Designing a minibinder against a DUF5333 family protein

The site on this DUF5333 family protein, from an unclassified Shimia, poses a mixed chemical problem. Its mostly helical surface places oily and aromatic side chains among polar and charged groups, so a binder has to cover the former without stripping the latter of hydrogen-bond partners. The structures and binding effects described here are all computed, and confirming them would take experiments.

Target sequence: MKLRFVFAVGLGVVSIGSPALAQSKYDVFVGQYMAAAHVVTNCDEFTVSSAQEAGTIAKTQEGLRRQKVLKSLFYGKTAWLNAQGDSTLSERGVDPKNTKKICRFGRAVVGTDDAIGRFLGKK

Starting binder, 68 residues: DVIEEILDLLSPYISPDKLKRVKKLLKKAKKDGDYPLAIAAIAYVGYRYMDEDTRKKLEELVEKYRKQ

Predicted structure:
């Protein structure tokens, strides 16, 4: 049974649970872009769309407000942006610490309409 | 130069080849105004492996980079 509020009460290993934060469509999109940027950082064979191009994709493909996406990408806290990218890779079964698996993932999705792969190109 | 300060902070944590790659990514990100690429490069390289004091220094340099 999953705890809705994680508290380390009486069990000693379960931390206090916060309510699950609602993940907005904006947070999901930011995570997808940051995951692609993380792939490029790990793998020399790829390019990644600029944040400006990502903002255009957000507007044209997802109906998101371009400036809200760009505000998150350009002014979001480093730890938060990293967490979004790491979480997105992890949700795809890709360990963010494993360069080999990250590169394999990149090769599998580059040139496709994948939610992460759409930001990747081959050098 | 903020990029050089960032590279100096990262240098104990990564190989010379990766440091060279990070340098190229930070310079490209600055040229193109693509701050999120710089953040991704920093995260991959060392942020997750740093102690809290080093992370704090890195965050300050990132903010300084951001204001250029």
């Amino acid at each position: 049974m999953k705890l809705r509020f994680v508290f380390a009460v009486g069990l000693g290993v379960v931390s206090i649970g916060s309510p699950a934060l609602a993940q907005s469509k904006y947070d999901v999109f930011v995570g997808q872009y940051m995951a692609a940027a993380h792939v490029v950082t790990n793998c020399d064979e790829f390019t990644v769309s600029s944040a400006q191009e990502a903002g255009t994709i957000a507007k044209t493909q997802e109906g998101l407000r371009r400036q809200k996406v760009l505000k998150s990408l350009f002014y979001g806290k480093t730890a938060w942006l990293n967490a979004q990218g790491d979480s997105t890779l992890s949700e795809r079964g890709v360990d963010p610490k494993n360069t080999k698996k990250i590169c394999r993932f990149g090769r599998a999705v580059v040139g496709t309409d994948d939610a992460i792969g759409r930001f990747l190109g081959k050098k | 130069d903020v990029i050089e300060e960032i590279l100096d902070l990262l240098s104990p944590y990564i190989s010379p080849d990766k440091l060279k790659r990070v340098k190229k990514l930070l310079k490209k990100a600055k040229k193109d105004g693509d701050y999120p690429l710089a953040i991704a490069a920093i995260a991959y390289v060392g942020y997750r492996y740093m102690d809290e004091d080093t992370r704090k220094k890195l965050e300050e340099l990132v903010e300084k980079y951001r204001k250029q």

Target residues are labelled as such, and all others belong to the binder. At the start, helix 3 lays P36 against target A51, L73 and F74, sets Y44 on target H38, and pairs R48 with target D86. R21 in helix 2 reaches target T41 and D44, while E59 and R66 in helix 4 hydrogen bond to the target stretch from F74 to T78. Each trial modifies the best design so far, called the reference, and is judged against it.

Trial 1, E59L/V62F, is predicted to be deleterious. In the reference, E59 hydrogen bonds to target T78, which V62 only grazes. Leucine cannot make that bond and phenylalanine may crowd the spot, but the variant has no reliable modelled pose in which to check either idea.

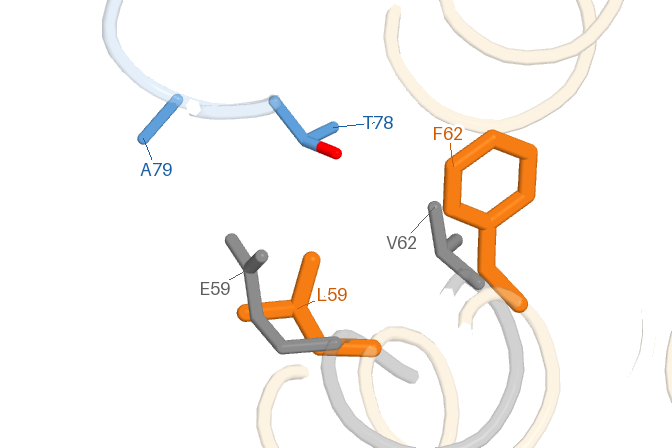
E59L/V62F near target T78 and A79, with old side chains in gray, new ones in orange and target residues in blue. Dashes in these pictures mark polar contacts in a single prediction; the text goes by what most predictions agree on, which may be fewer bonds.

In trial 2, R21P/E59N, computed binding goes down. Proline gives up the salt bridge from R21 to target D44 and may distort helix 2, while asparagine alters the partner of target T78. The new complex is too uncertain to say which matters.

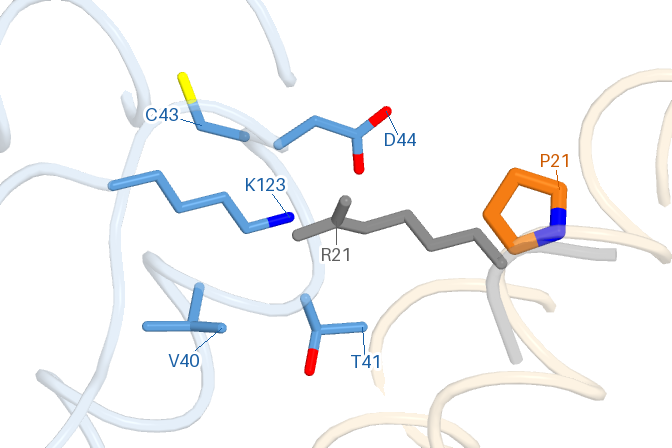
R21P with target V40, T41, D44 and K123.

Trial 3 makes Y35W/Y44R, and predicted binding is reduced. The tyrosines rest on target F74 and H38, respectively. No dependable pose emerges, so extra bulk at 35 and a charge replacing the ring at 44 both remain possible causes.

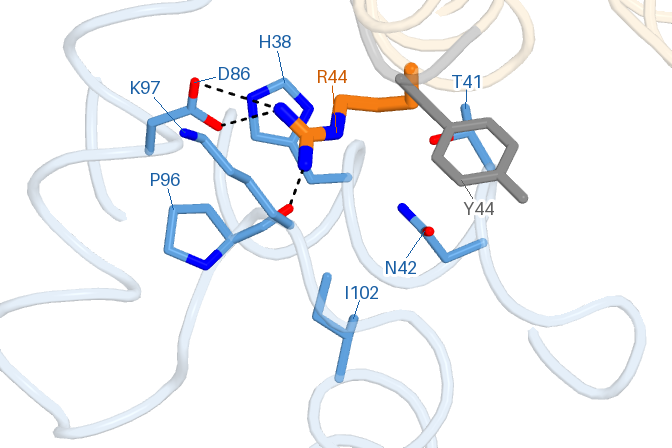
Y44R with target H38, T41, N42 and D86.

Trial 4, K30E/P36I/V45A/E59D, is predicted to be strongly beneficial and becomes the reference. I36 keeps the proline's contacts with target A51, L73 and F74 and extends to target L70, while the shorter D59 still hydrogen bonds to target T78. Elsewhere, I39 settles against target F74 and A43 gains a backbone hydrogen bond with target N82. Fuller coverage of the hydrophobic patch is a plausible explanation, but no substitution is isolated. Positions 30 and 45 make no lasting target contact before or after, though they could act through the binder's fold.

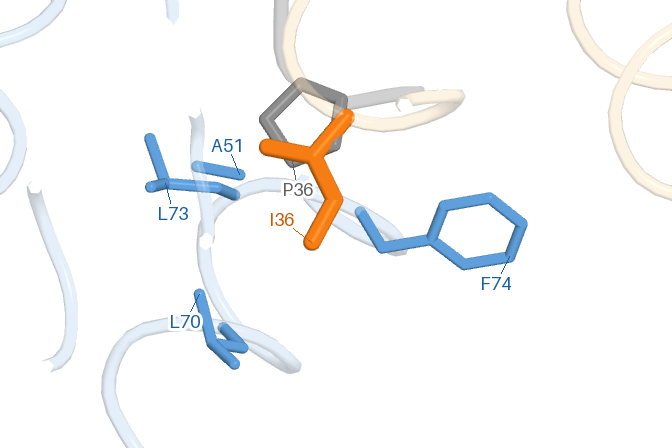
P36I with target A51, L70, L73 and F74, the old binder laid onto the new pose.

With A43L/R48S in trial 5, computed binding goes down sharply. L43 lies against target T78 and N82, but the backbone hydrogen bond at that position disappears. Serine at 48 loses the arginine's salt bridge to target D86 and hydrogen bond to target H38. The added packing apparently cannot repay these polar losses.

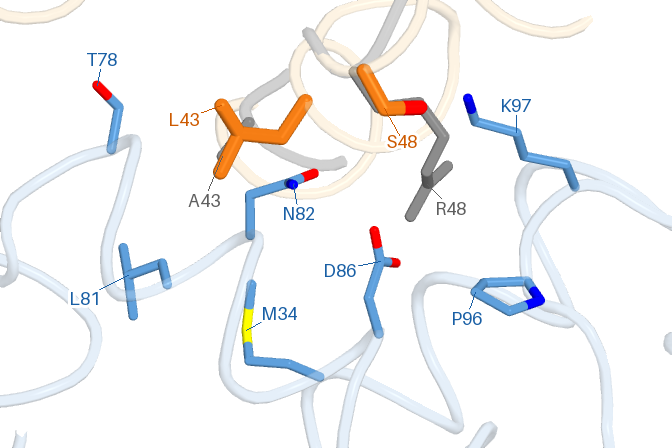
A43L/R48S with target T78, N82, D86 and K97.

Trial 6, D1S/A41L, is expected to give a much stronger binder, and both substitutions carry forward. Position 1 has no stable target contact in either form. In helix 3, A41 only brushes target T41, whereas leucine brushes target A37 and V40 too. Meanwhile L25 gains contact with target T41, and L37 with target Y33. Leucine may help seat the neighboring helices, although such light contacts do not fully explain so large a gain, and D1S may contribute.

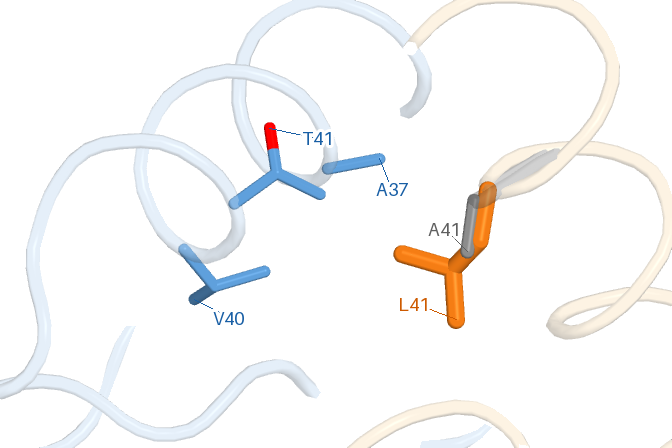
A41L with target A37, V40 and T41.

Trial 7, K18M/D59K, is predicted to be strongly deleterious. K18 in helix 2 leans on target T41, and D59 hydrogen bonds to target T78. Swapping that short acceptor for a long, positive donor is a reasonable suspect, but the variant cannot be placed with confidence.

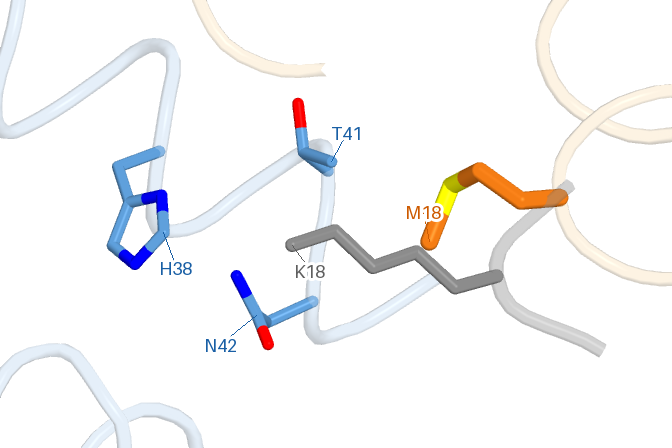
K18M with target H38, T41 and N42.

In trial 8, A43L/R48K/L58I/R66N, predicted binding is greatly reduced. K48 retains the salt bridge to target D86 but loses the arginine's packing on target P96 and K97. N66 still holds target F74 but no longer reaches target Y75 or G76. L43 adds contact with target T78 and L81, and I58 loses a faint touch on target T78. Shortening the arginines may be the cost, though A43L, shared with trial 5, is also a candidate.

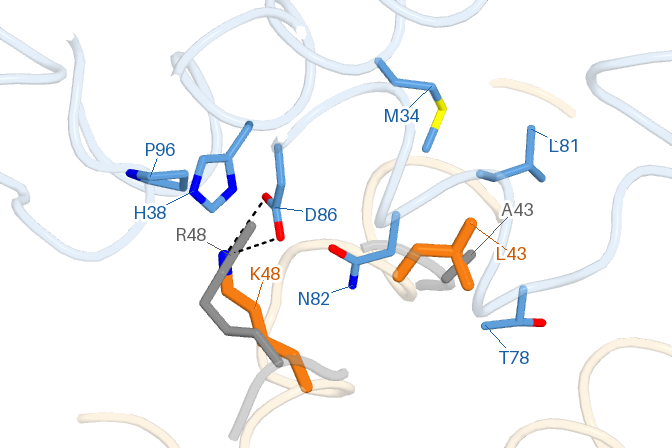
R48K and A43L with target T78, L81, N82, D86 and P96.

Trial 9 introduces R21F/D34L/Y44L/Y49W, and computed binding falls steeply. In the current reference, Y44 nestles among target M34, H38, N82, G85 and D86, hydrogen bonding to the last two. R21 and D34 bond to the target backbone at T41 and A51, while Y49 is marginal. Hydrophobic replacements remove the polar side-chain groups at 21, 34 and 44, which may be why no convincing pose is found.

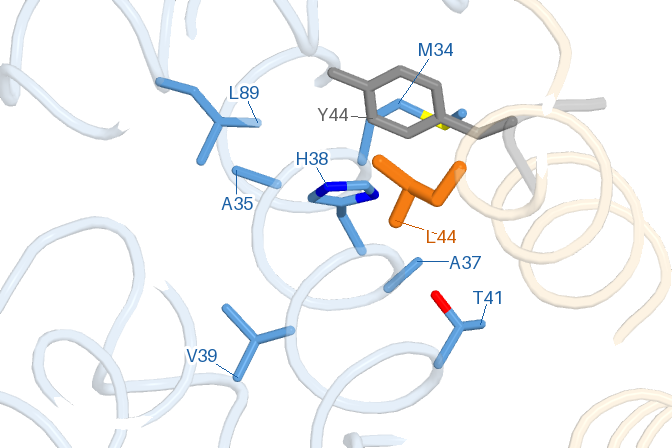
Y44L with target M34, A37, H38 and T41, the variant laid onto the earlier design's pose.

Trial 10, L25D/L41S/Y47F/D59E, is expected to give a much weaker binder. L25 and L41 face target V40 and T41, Y47 covers target T78, A79 and N82, and D59 bonds to target T78. Since glutamate makes that bond in the starting design, turning the two leucines polar seems a likelier problem, though there is no trustworthy structure to confirm it.

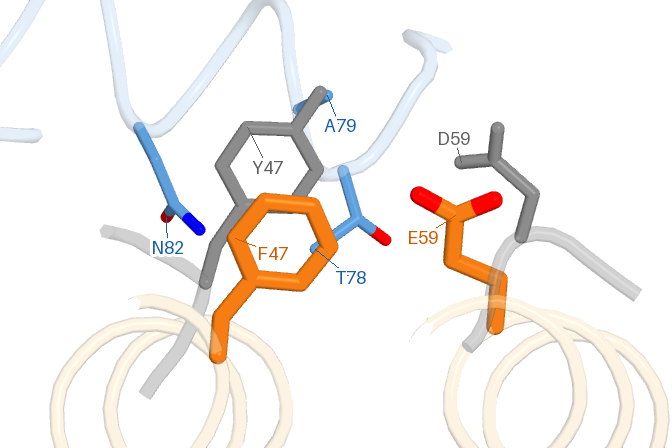
Y47F/D59E with target T78, A79 and N82.

For trial 11, V22L/Y35G/Y44W/R48V, predicted binding is reduced. W44 occupies much the same area as the tyrosine and bonds to the backbone of target M34, but gives up the hydrogen bonds to target G85 and D86. V48 touches target K97 and cannot form the salt bridge. L22 sits more loosely on target T41, and position 35 stays peripheral. The loss plausibly comes from leaving target D86 without these polar partners.

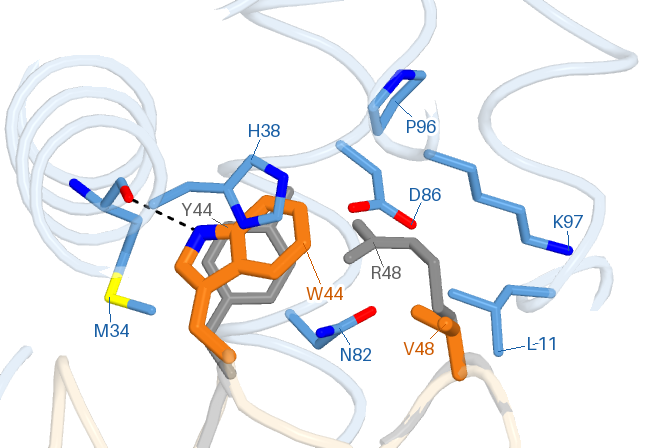
Y44W/R48V with target M34, H38, D86 and K97.

Trial 12, D34E/L41Y/V62A/R66L, is predicted to be highly deleterious. E34 and A62 reproduce the old contacts, and Y41 now lies on target V40 and V48. L66 stays against target F74 but loses the hydrogen bonds to the target backbone at F74 and G76. That loss may matter, as may the bulk of Y41, since K18 and V22 both come away from target T41.

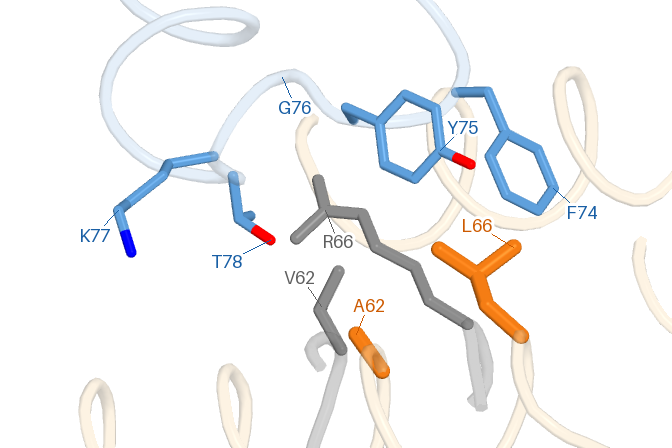
R66L and V62A with target F74, Y75, G76 and T78.

Trial 13 combines L37K/A40Q/R48Q/R66E, and computed binding drops a long way. L37 normally sits on target Y33 and V48, and A40 on target M34, so polar groups replace nonpolar contacts just as both arginines are removed. Any of these could be responsible, and the binding geometry is unresolved.

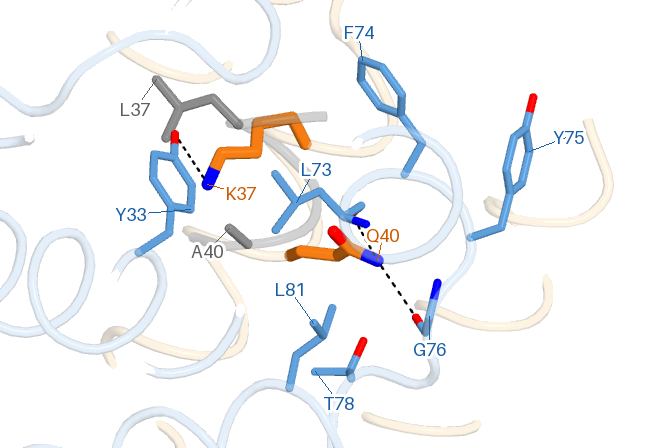
L37K/A40Q with target Y33, L73, F74 and T78.

In trial 14, I36R/A40Q/Y44E/R66I, the design is expected to be a far weaker binder. Its pose is uncertain, but in the reference geometry arginine would bring a charge to the oily patch around target L70, and glutamate would approach the like charge of target D86. Q40 could crowd target M34, and I66 lacks the arginine's hydrogen-bond donors.

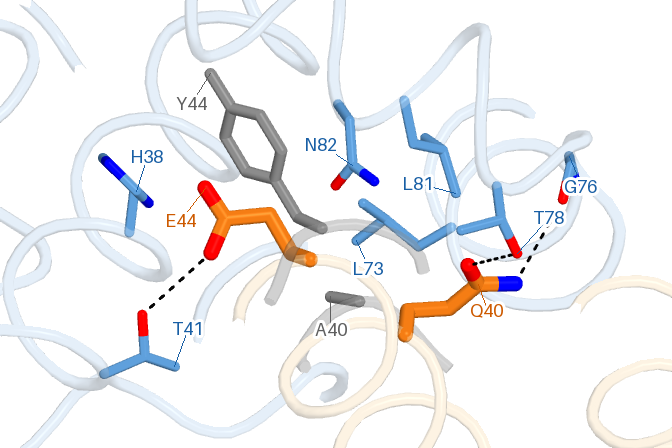
Y44E and A40Q with target H38, T41, T78 and N82.

Trial 15, K18F/Y49F, is predicted to be deleterious. F18 extends the lysine's contact with target T41 to target N42, and F49 loses a glancing contact with target P96 and K97. The unchanged Y44 trades target M34 and N82 for target T41 and N42, which suggests that substitutions at the rim can disturb a central residue.

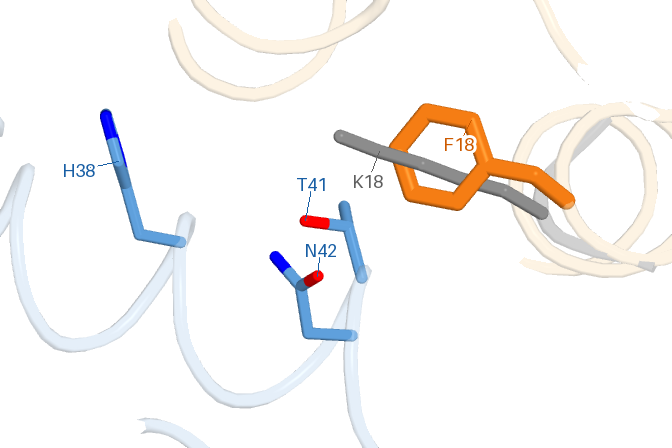
K18F with target H38, T41 and N42.

With I36P/D59E/V62A/R66K in trial 16, predicted binding is essentially unchanged, and the reference stays. P36 loses target L70, while E59 keeps a bond to target T78, adds one to its backbone and touches target K77. A62 remains marginal, and K66 preserves the arginine's contacts, including the bonds to the target backbone. Lysine thus seems an adequate stand-in here. Isoleucine at 36 is dispensable in this combination, a caution against crediting it alone for trial 4.

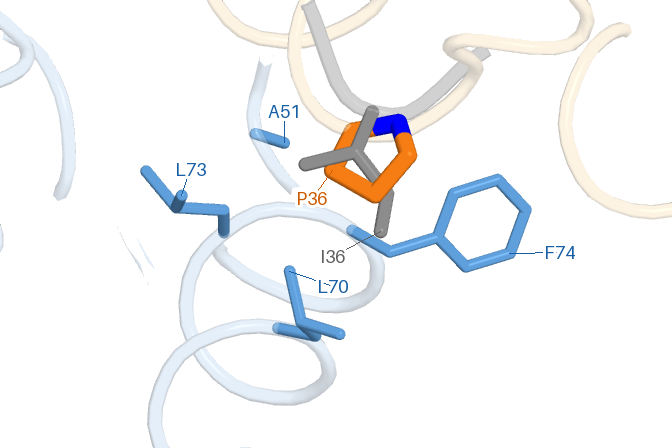
I36P with target A51, L70, L73 and F74.

Trial 17, L37E/L41F/Y44H/Y49F, sends computed binding far down. E37 leaves target Y33, F41 presses on target T41, and F49 has no lasting contact. H44 hydrogen bonds to target H38, N42 and D86 but covers less of the site than tyrosine. The whole binder shifts and R21 loses its bond to target T41, so the new hydrogen bonds appear not to compensate for the altered fit.

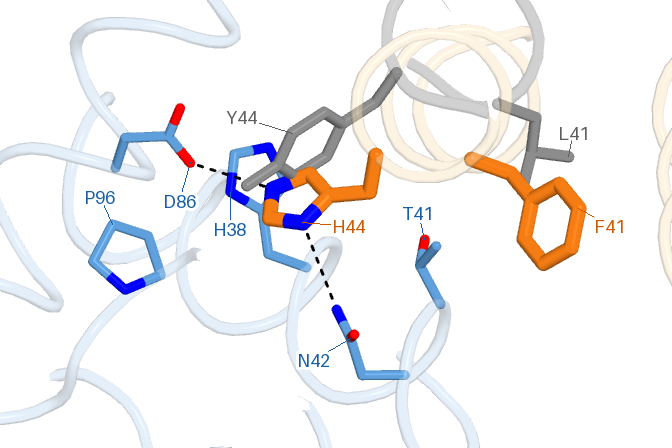
Y44H and L41F with target H38, T41, N42 and D86, the old binder laid onto the new pose.

In trial 18, D34W/L37Y, predicted binding is severely reduced. The loop residue D34 fits against target S50 and bonds to the backbone of target A51, while L37 meets target Y33 and V48. Large rings may not fit there, although the lack of a credible pose leaves this an inference.

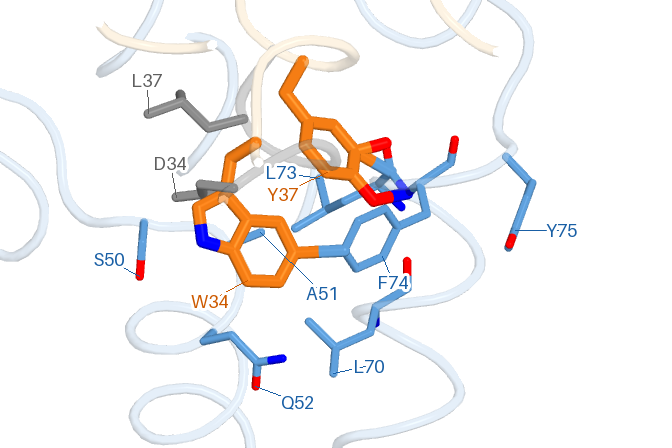
L37Y and D34W with target S50, A51, L70 and F74.

Trial 19, R21K/I36W/Y47F/Y49V, is predicted to be strongly deleterious. K21 still touches target D44 but loses the bond to the backbone of target T41. W36 loses target L73, V49 makes no stable contact, and F47 moves from target T78 and A79 toward target D86 and K97. Y44 also loses its bond to target G85, so several small disruptions may be adding up.

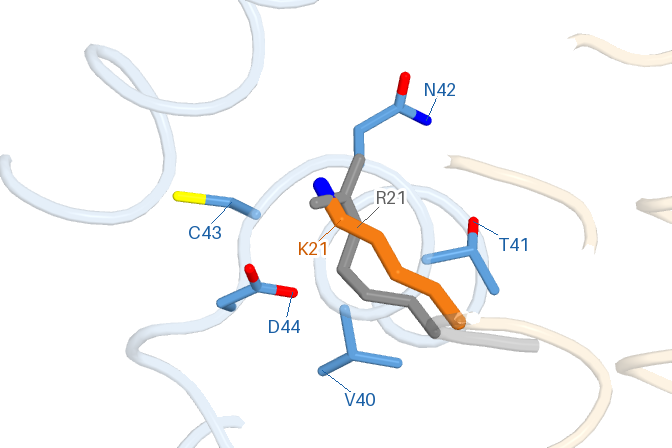
R21K with target T41, N42 and D44.

The best design overall is the one from trial 6. It carries D1S/K30E/P36I/A41L/V45A/E59D, has a confidently modelled interface, and is predicted to bind far better than the start.

Final sequence: SVIEEILDLLSPYISPDKLKRVKKLLKKAEKDGDYILAIALIAYAGYRYMDEDTRKKLDELVEKYRKQ

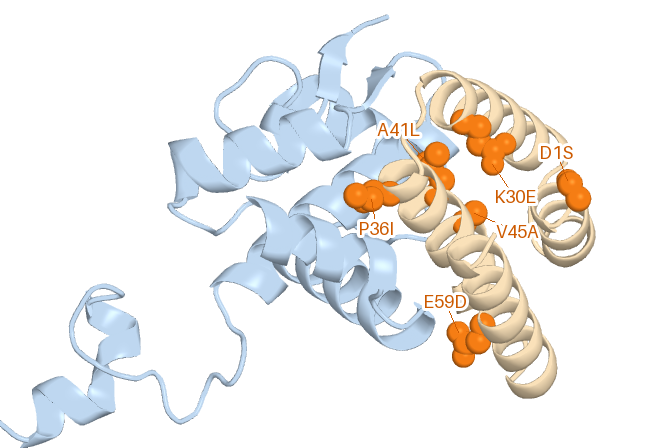
The final complex, with the target in pale blue, the binder in pale orange and side chains that differ from the start as orange spheres.

The predictions favor a binder whose helix 3 carries modestly sized nonpolar side chains: isoleucine at 36 and 39 on the patch around target F74 (with proline at 36 tolerated in one combination), leucine at 37 on target Y33 and V48, and alanine at 40 on target M34. Leucine at 41, together with L25 in helix 2, faces target V40 and T41. Further along, they favor alanine at 43, tyrosines at 44 and 47, and arginine at 48, with Y44 and R48 both packing on the target and giving its D86 polar partners.

Around that core, the favored designs keep hydrogen-bonding groups: arginine at 21 for the backbone of target T41, aspartate at 34 by target A51, either acid at 59 for target T78, and arginine or lysine at 66 for the backbone of target F74 and G76. The predictions disfavor charges on the nonpolar contacts, large rings at 34, 36, 37 or 41, replacement of Y44 or R48, and trading polar anchors for hydrophobic bulk. Every trial changes several residues, so these preferences are inferred from combinations.